Side-chain substitutions in a nanobody against an Imm10 family immunity protein

The target, an Imm10 family immunity protein from the Telluria group, or possibly one domain of it: MNEELVANKVSFEEDDAMAVFAFCADEGQSAKYLMLQYPLQTDEQDRRLGLDGLYIERDDQTFGCYRGVESIRRIADRIEIDLNAEGKRRLKVGRMVIVPVHWGSVIDQGLTRLAELSDGEYNVQFQ

The starting binder, a 121-residue nanobody: QVQLQESGGGLVQPGGSLRLSCAASGFRVRYKEMYWVRQAPEKGLEWVSTISPVFGDTYYKESVKGRFTVSRDNAKNTLYLQMNSLKPEDAAQYYCATVIIDYGNDPHSYRGQGTQVTVSS

The site spans target strands bearing nonpolar Met18, Val20, Ala22, Cys24 and Met35 alongside charged Lys9, Glu13 and Asp15. It extends through loops around Leu51 and Gln61 to the helical residues Glu86 and Arg90. Numbering is sequential along each chain and follows no antibody scheme. Each step alters the template, meaning the best design so far. All structures and binding effects here are computed rather than measured, and may be mistaken.

1. Is the predicted effect of Y31L, K32D and N105I on affinity enhancing, neutral or detrimental? Strongly detrimental, so the template stands. In the template's CDR1, Tyr31 hydrogen-bonds to target Asp15 and rests on Met18 and Val20, while Lys32 grazes target Gln61. In CDR3, Asn105 hydrogen-bonds to target Glu86 and the backbone of Tyr66. Leucine and isoleucine cannot make those side-chain bonds, which may contribute, but the variant cannot be placed reliably on the target.

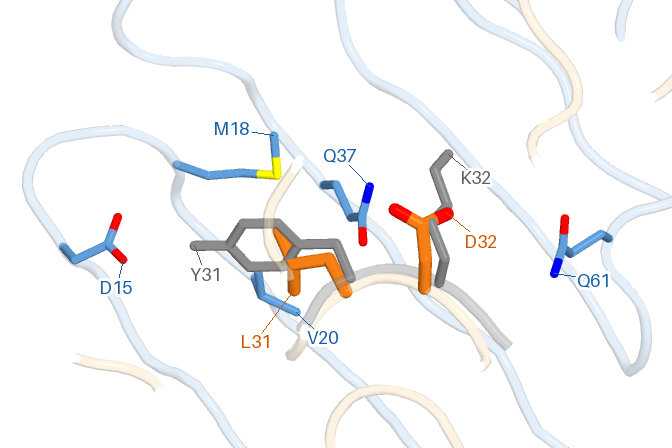
Y31L and K32D near target Asp15, Met18, Val20 and Gln61, with old side chains gray, new ones orange and target residues blue. Only one of the repeated predictions is pictured each time, with dashes for its possible hydrogen bonds; the text goes by what most predictions agree on, which may be fewer bonds.

2. What do Y31W and Y59F do to affinity for the target? They leave it about unchanged in the prediction, and neither is kept. Trp31 gives up the hydrogen bond to target Asp15, but lies against Glu13 and Val20 and retains the backbone bond to Gln37. In CDR2, Phe59 covers target Gln29 and Ala31 as tyrosine does, suggesting that the hydroxyl there adds little.

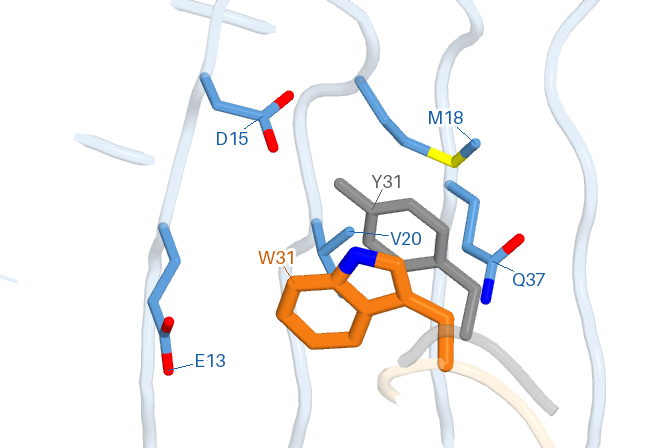
Y31W beside target Glu13, Asp15, Met18, Val20 and Gln37.

3. Does D102E make a better, worse or equivalent binder? A roughly equivalent one, as modelled, so the template stays. This CDR3 aspartate only brushes target Leu51, and glutamate only brushes Leu51 and Arg90. Nearby contacts shift, but a longer side chain of the same charge seems to matter little at the interface's edge.

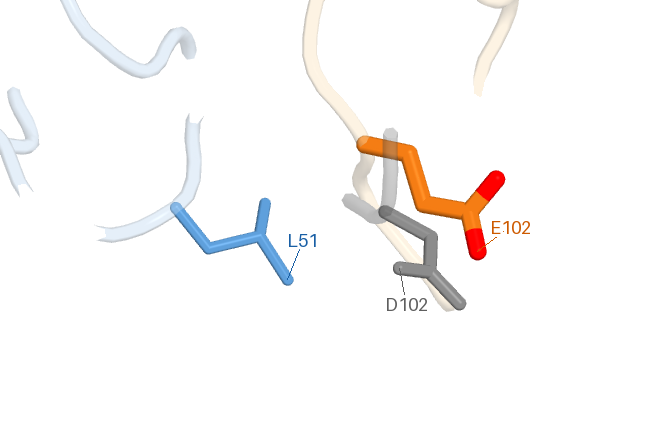
D102E next to target Leu51.

4. What happens to binding when the binder carries F55R and P107W? Binding is predicted to deteriorate, and both are dropped. Phe55 in CDR2 lies across target Lys9, Val10, Ser11, Ala22 and Cys24, whereas Pro107 hardly reaches target Arg90. Arginine would bring a positive charge onto a partly nonpolar patch beside a lysine. That is a plausible cost, though the variant's position is uncertain and the tryptophan could also contribute.

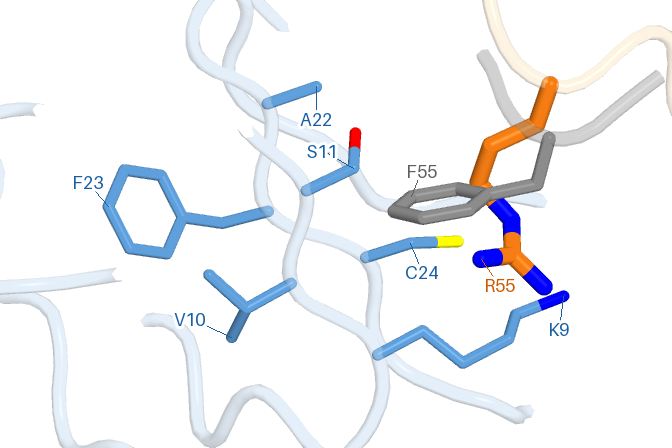
F55R laid onto the template's pose, among target Lys9, Val10, Ser11, Ala22, Phe23 and Cys24.

5. Is F55Q alone expected to be enhancing, neutral or detrimental to affinity? Strongly detrimental, and the template keeps Phe55. No dependable bound arrangement emerges, but this time the loss belongs to a single substitution. Flexible, polar glutamine presumably cannot replace the broad aromatic face that phenylalanine lays on the target's strands.

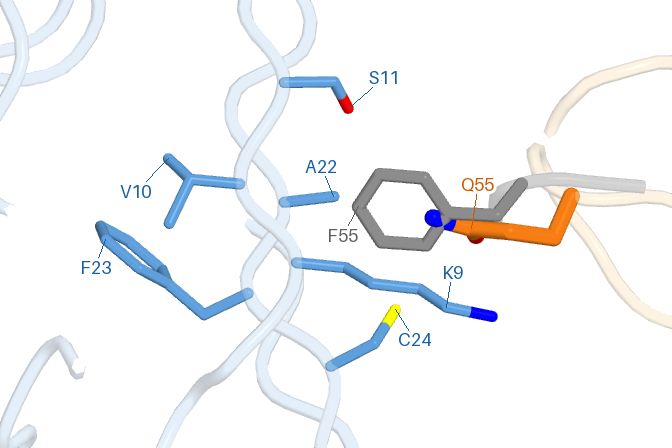
F55Q with target Lys9 to Ser11 and Ala22 to Cys24.

6. What do Y31E and F55E do to affinity? They lower predicted affinity sharply and are discarded. The template's rings cover target Met18 and Val20 from position 31, and Ala22 and Cys24 from position 55. The new contacts are unresolved, but burying carboxylates on these surfaces would probably mean shedding water for little return.

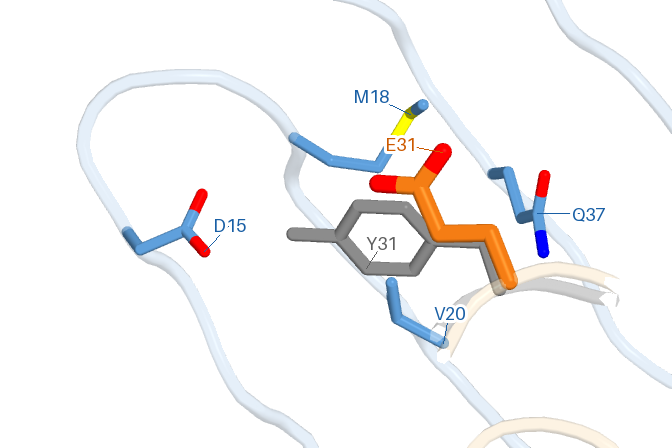
Y31E laid onto the template's pose, near target Asp15, Met18, Val20 and Gln37.

7. With R30K, Y31R and N105Y, is the binder better, worse or equivalent? Far worse by prediction, leaving the template in place. Lysine could in principle preserve Arg30's salt bridge to target Glu13. Arg31, however, puts a charge where a ring meets target Met18 and Val20, and Tyr105 puts bulk where a small amide bonds to target Tyr66 and Glu86. Without a trustworthy model of this complex, these remain possible causes only.

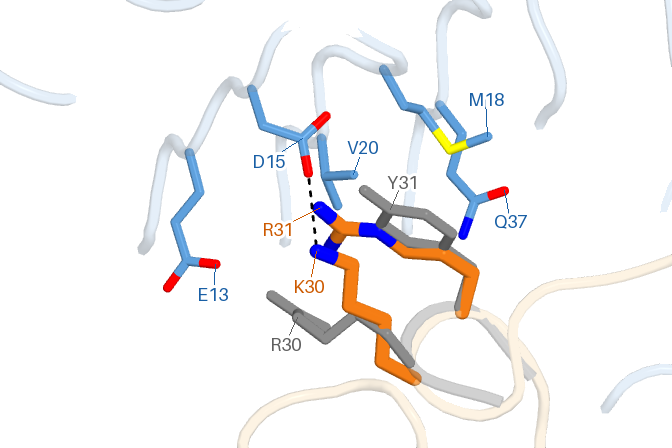
Y31R and R30K near target Glu13, Asp15, Met18, Val20 and Gln37.

8. How does binding respond to V54I, F55Q and N105E? It is expected to deteriorate greatly, so none is retained. Val54 sits against target Ala22, Tyr33 and Met35, where isoleucine would need more room, and Glu105 could repel target Glu86. The variant has no reliable placement, and since F55Q is very damaging alone, its companions cannot be judged.

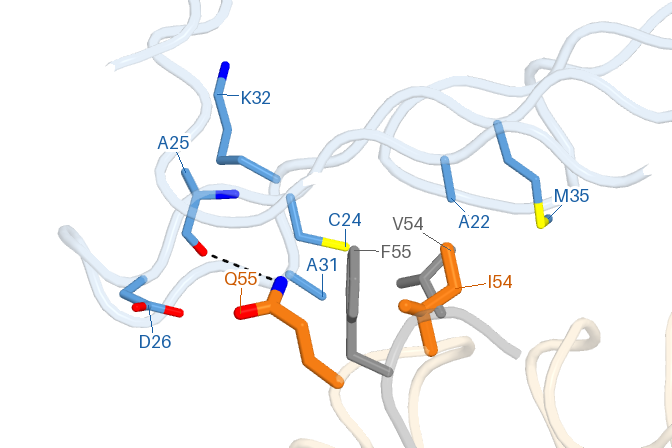
F55Q and V54I near target Ala22, Cys24, Ala31 and Met35.

9. Is the computed effect of V99T and N105W on affinity enhancing, neutral or detrimental? Detrimental, and the template holds. Thr99 preserves valine's backbone hydrogen bond to target Gln61. Trp105 leans on target Glu86 and bonds to the Leu49 backbone, but forfeits asparagine's hydrogen bonds with Tyr66, Glu86 and Arg90. That loss may outweigh a new salt bridge from binder Asp106 to target Arg90.

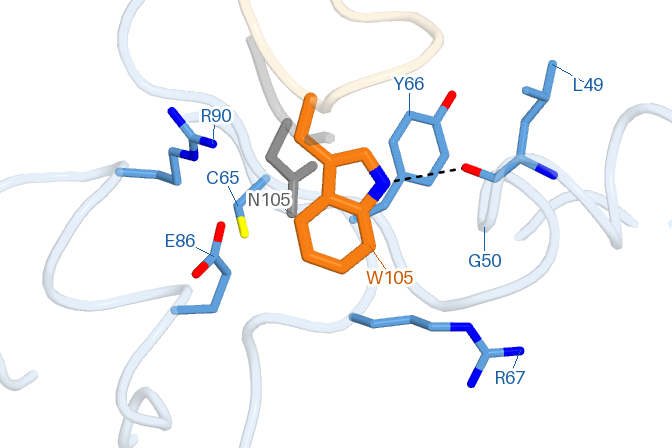
N105W among target Leu49, Cys65, Tyr66, Glu86 and Arg90.

10. What does G104R do to affinity for the target? It raises predicted affinity, and this variant becomes the template. Like glycine, Arg104 scarcely meets target Glu86 and Arg89, so its own contacts do not explain the gain. The effect may be indirect: binder Lys32 and Tyr35 gain hydrogen bonds to target Gln61 as binder Val99 loses its own, and binder Tyr103 settles against target Leu51.

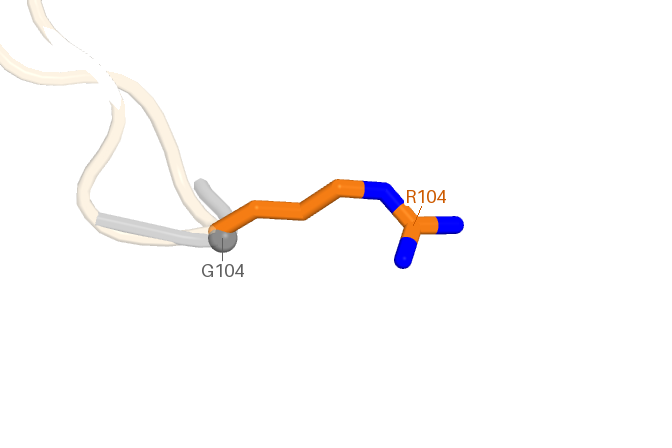
G104R, with no target residue close enough to be drawn.

11. Do F55I, Y103A and P107N give a better, worse or equivalent binder? A much worse one, as computed, and they are set aside. In the template, Phe55 covers its strand patch, Tyr103 contacts target Leu49 and Leu51, and Pro107 meets target Thr62. Isoleucine and alanine remain nonpolar but offer less surface than the rings they replace. Lost packing is a reasonable inference, although the variant's contacts cannot be established.

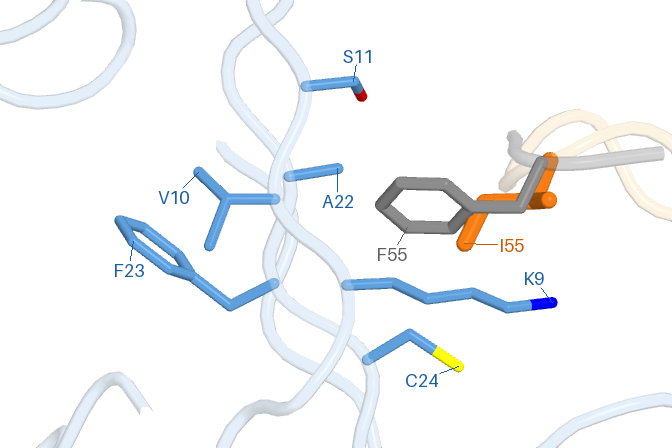
F55I with target Lys9, Val10, Ser11, Ala22, Phe23 and Cys24.

12. What happens to binding with Y31N and R104Q? It is predicted to improve, and both enter the template. Asn31 keeps the backbone bond to target Gln37 but loses tyrosine's contacts with Asp15, Met18 and Val20. Gln104 remains peripheral, now skimming target Arg67 and Arg90. Gains elsewhere may compensate, as binder Pro53 meets target Tyr33 and binder Tyr103 reaches target Asp46 and Asp52. Neither substitution can be credited alone, but a ring at 31 is evidently dispensable here.

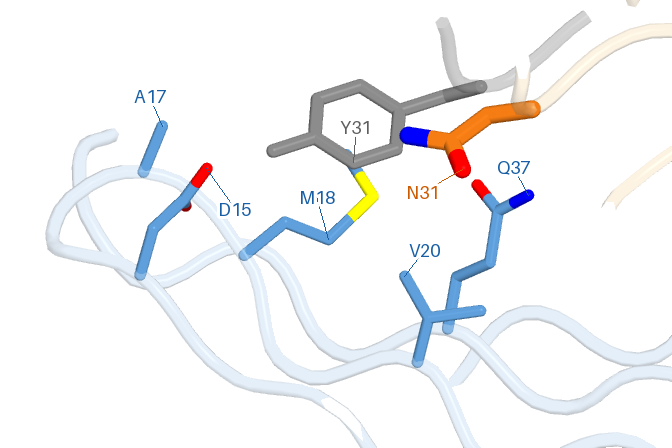
Y31N near target Asp15, Ala17, Met18, Val20 and Gln37.

13. Are E33R, V99H and N105Q together enhancing, neutral or detrimental to modelled affinity? Highly detrimental, so the template is unchanged. Arg33 removes Glu33's like-charge pairing with target Asp60 and bonds to the Asp59 backbone, which looks helpful. Yet His99 loses the backbone bond to target Gln61, the longer Gln105 loses the bond to target Glu86, and binder Tyr103 leaves target Asp46, Leu51 and Asp52 for Leu49. A disturbed CDR3 may cost more than the charge reversal returns.

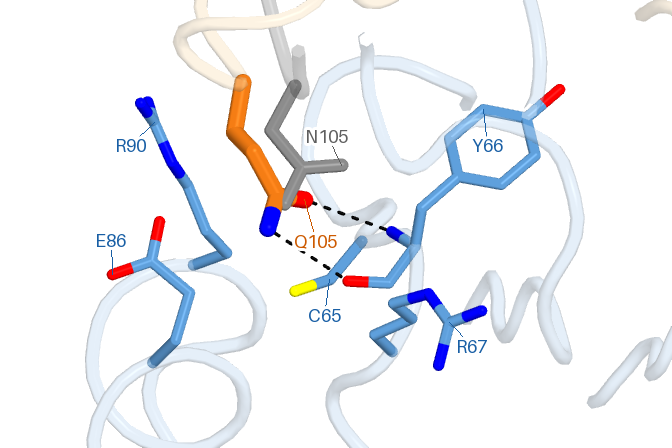
N105Q among target Cys65, Tyr66, Arg67, Glu86 and Arg90.

14. What do N31Y, S52T and D106E do to affinity? They raise it in the prediction, giving a new template. Tyr31 again covers target Met18 and Val20, and now hydrogen-bonds to Glu13. Where Ser52 only grazes target Ala31, threonine, with its extra methyl, rests against target Tyr33. Position 106 goes from no steady contact to a faint one with target Arg90. Added packing is a likely explanation, though the contributions cannot be separated.

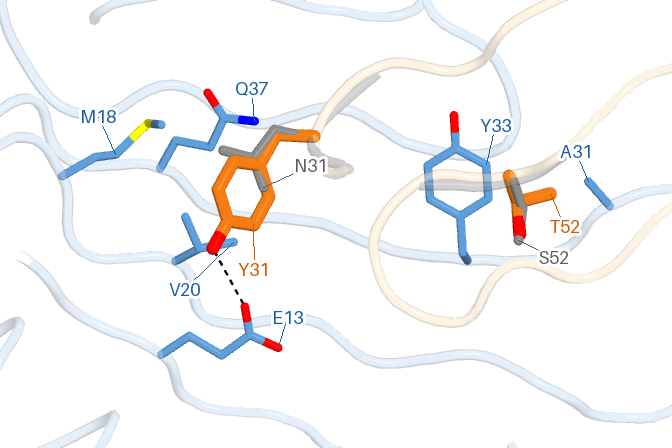
N31Y and S52T with target Glu13, Met18, Val20, Ala31, Tyr33 and Gln37.

15. Is a binder with K32S, Y35V and Y59F better, worse or equivalent? It is predicted to be about equivalent, and the template remains. The shorter Ser32 and Val35 no longer reach target Gln61, and binder Glu33 loses its backbone bond there, at little apparent net cost. Phe59 matches tyrosine's contacts with target Gln29, Ser30 and Ala31, again suggesting that the ring suffices.

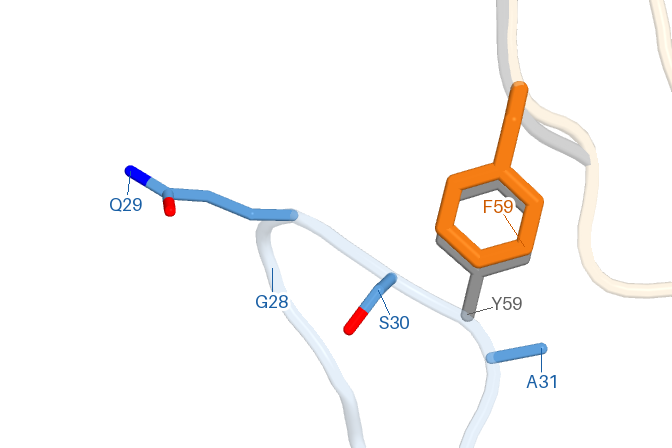
Y59F beside target Gly28, Gln29, Ser30 and Ala31.

16. What happens to binding when the binder carries Q104V? Binding is expected to stay roughly level, so Gln104 is retained. Glutamine in this template lies against target Leu51, and valine does the same, implying that the contact has no need of an amide.

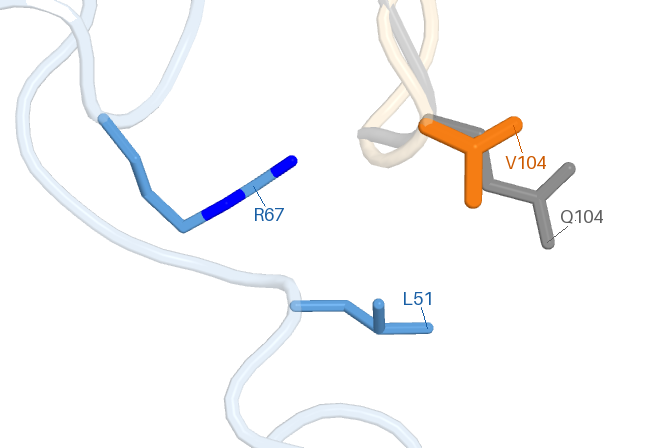
Q104V near target Leu51 and Arg67.

The best design overall comes from step 14, differs from the start by S52T, G104Q and D106E, and is predicted to bind far better: QVQLQESGGGLVQPGGSLRLSCAASGFRVRYKEMYWVRQAPEKGLEWVSTITPVFGDTYYKESVKGRFTVSRDNAKNTLYLQMNSLKPEDAAQYYCATVIIDYQNEPHSYRGQGTQVTVSS

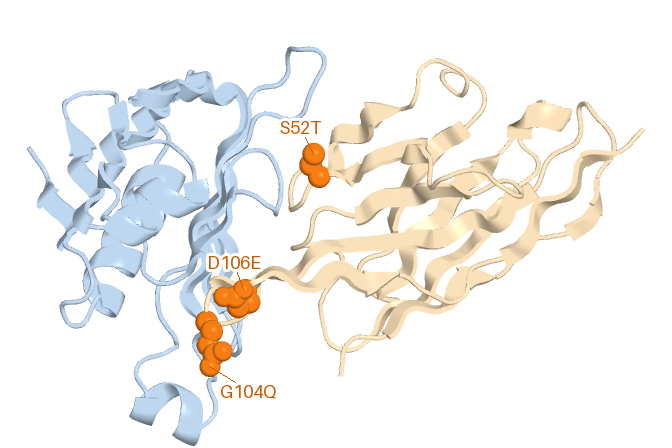
The whole final complex, with the target pale blue, the binder pale orange and side chains that differ from the start as orange spheres.

What does this target want from a binder? The predictions most clearly favor phenylalanine at binder position 55, lying across the strands around target Val10, Ala22 and Cys24. Around it in CDR2, they favor compact packing residues at 52 to 54 and either tyrosine or phenylalanine at 59. In CDR1, the best design has Tyr31 over target Met18 and Val20, although tryptophan and asparagine are tolerated in the combinations tried. It also keeps salt bridges from binder Arg28, Arg30 and Asp57 to target Asp15, Glu13 and Lys9 respectively, none tested in isolation.

In CDR3, the predictions favor Tyr103 nestled near target Leu51 and a small amide, Asn105, bonding to target Glu86 and the Tyr66 backbone. Position 104 is more permissive: arginine outranks glycine, and glutamine and valine fare alike. The predictions argue against charged, polar or smaller replacements for Phe55. They also discourage replacing Asn105, since every variant that does so fares worse, though always with other substitutions present.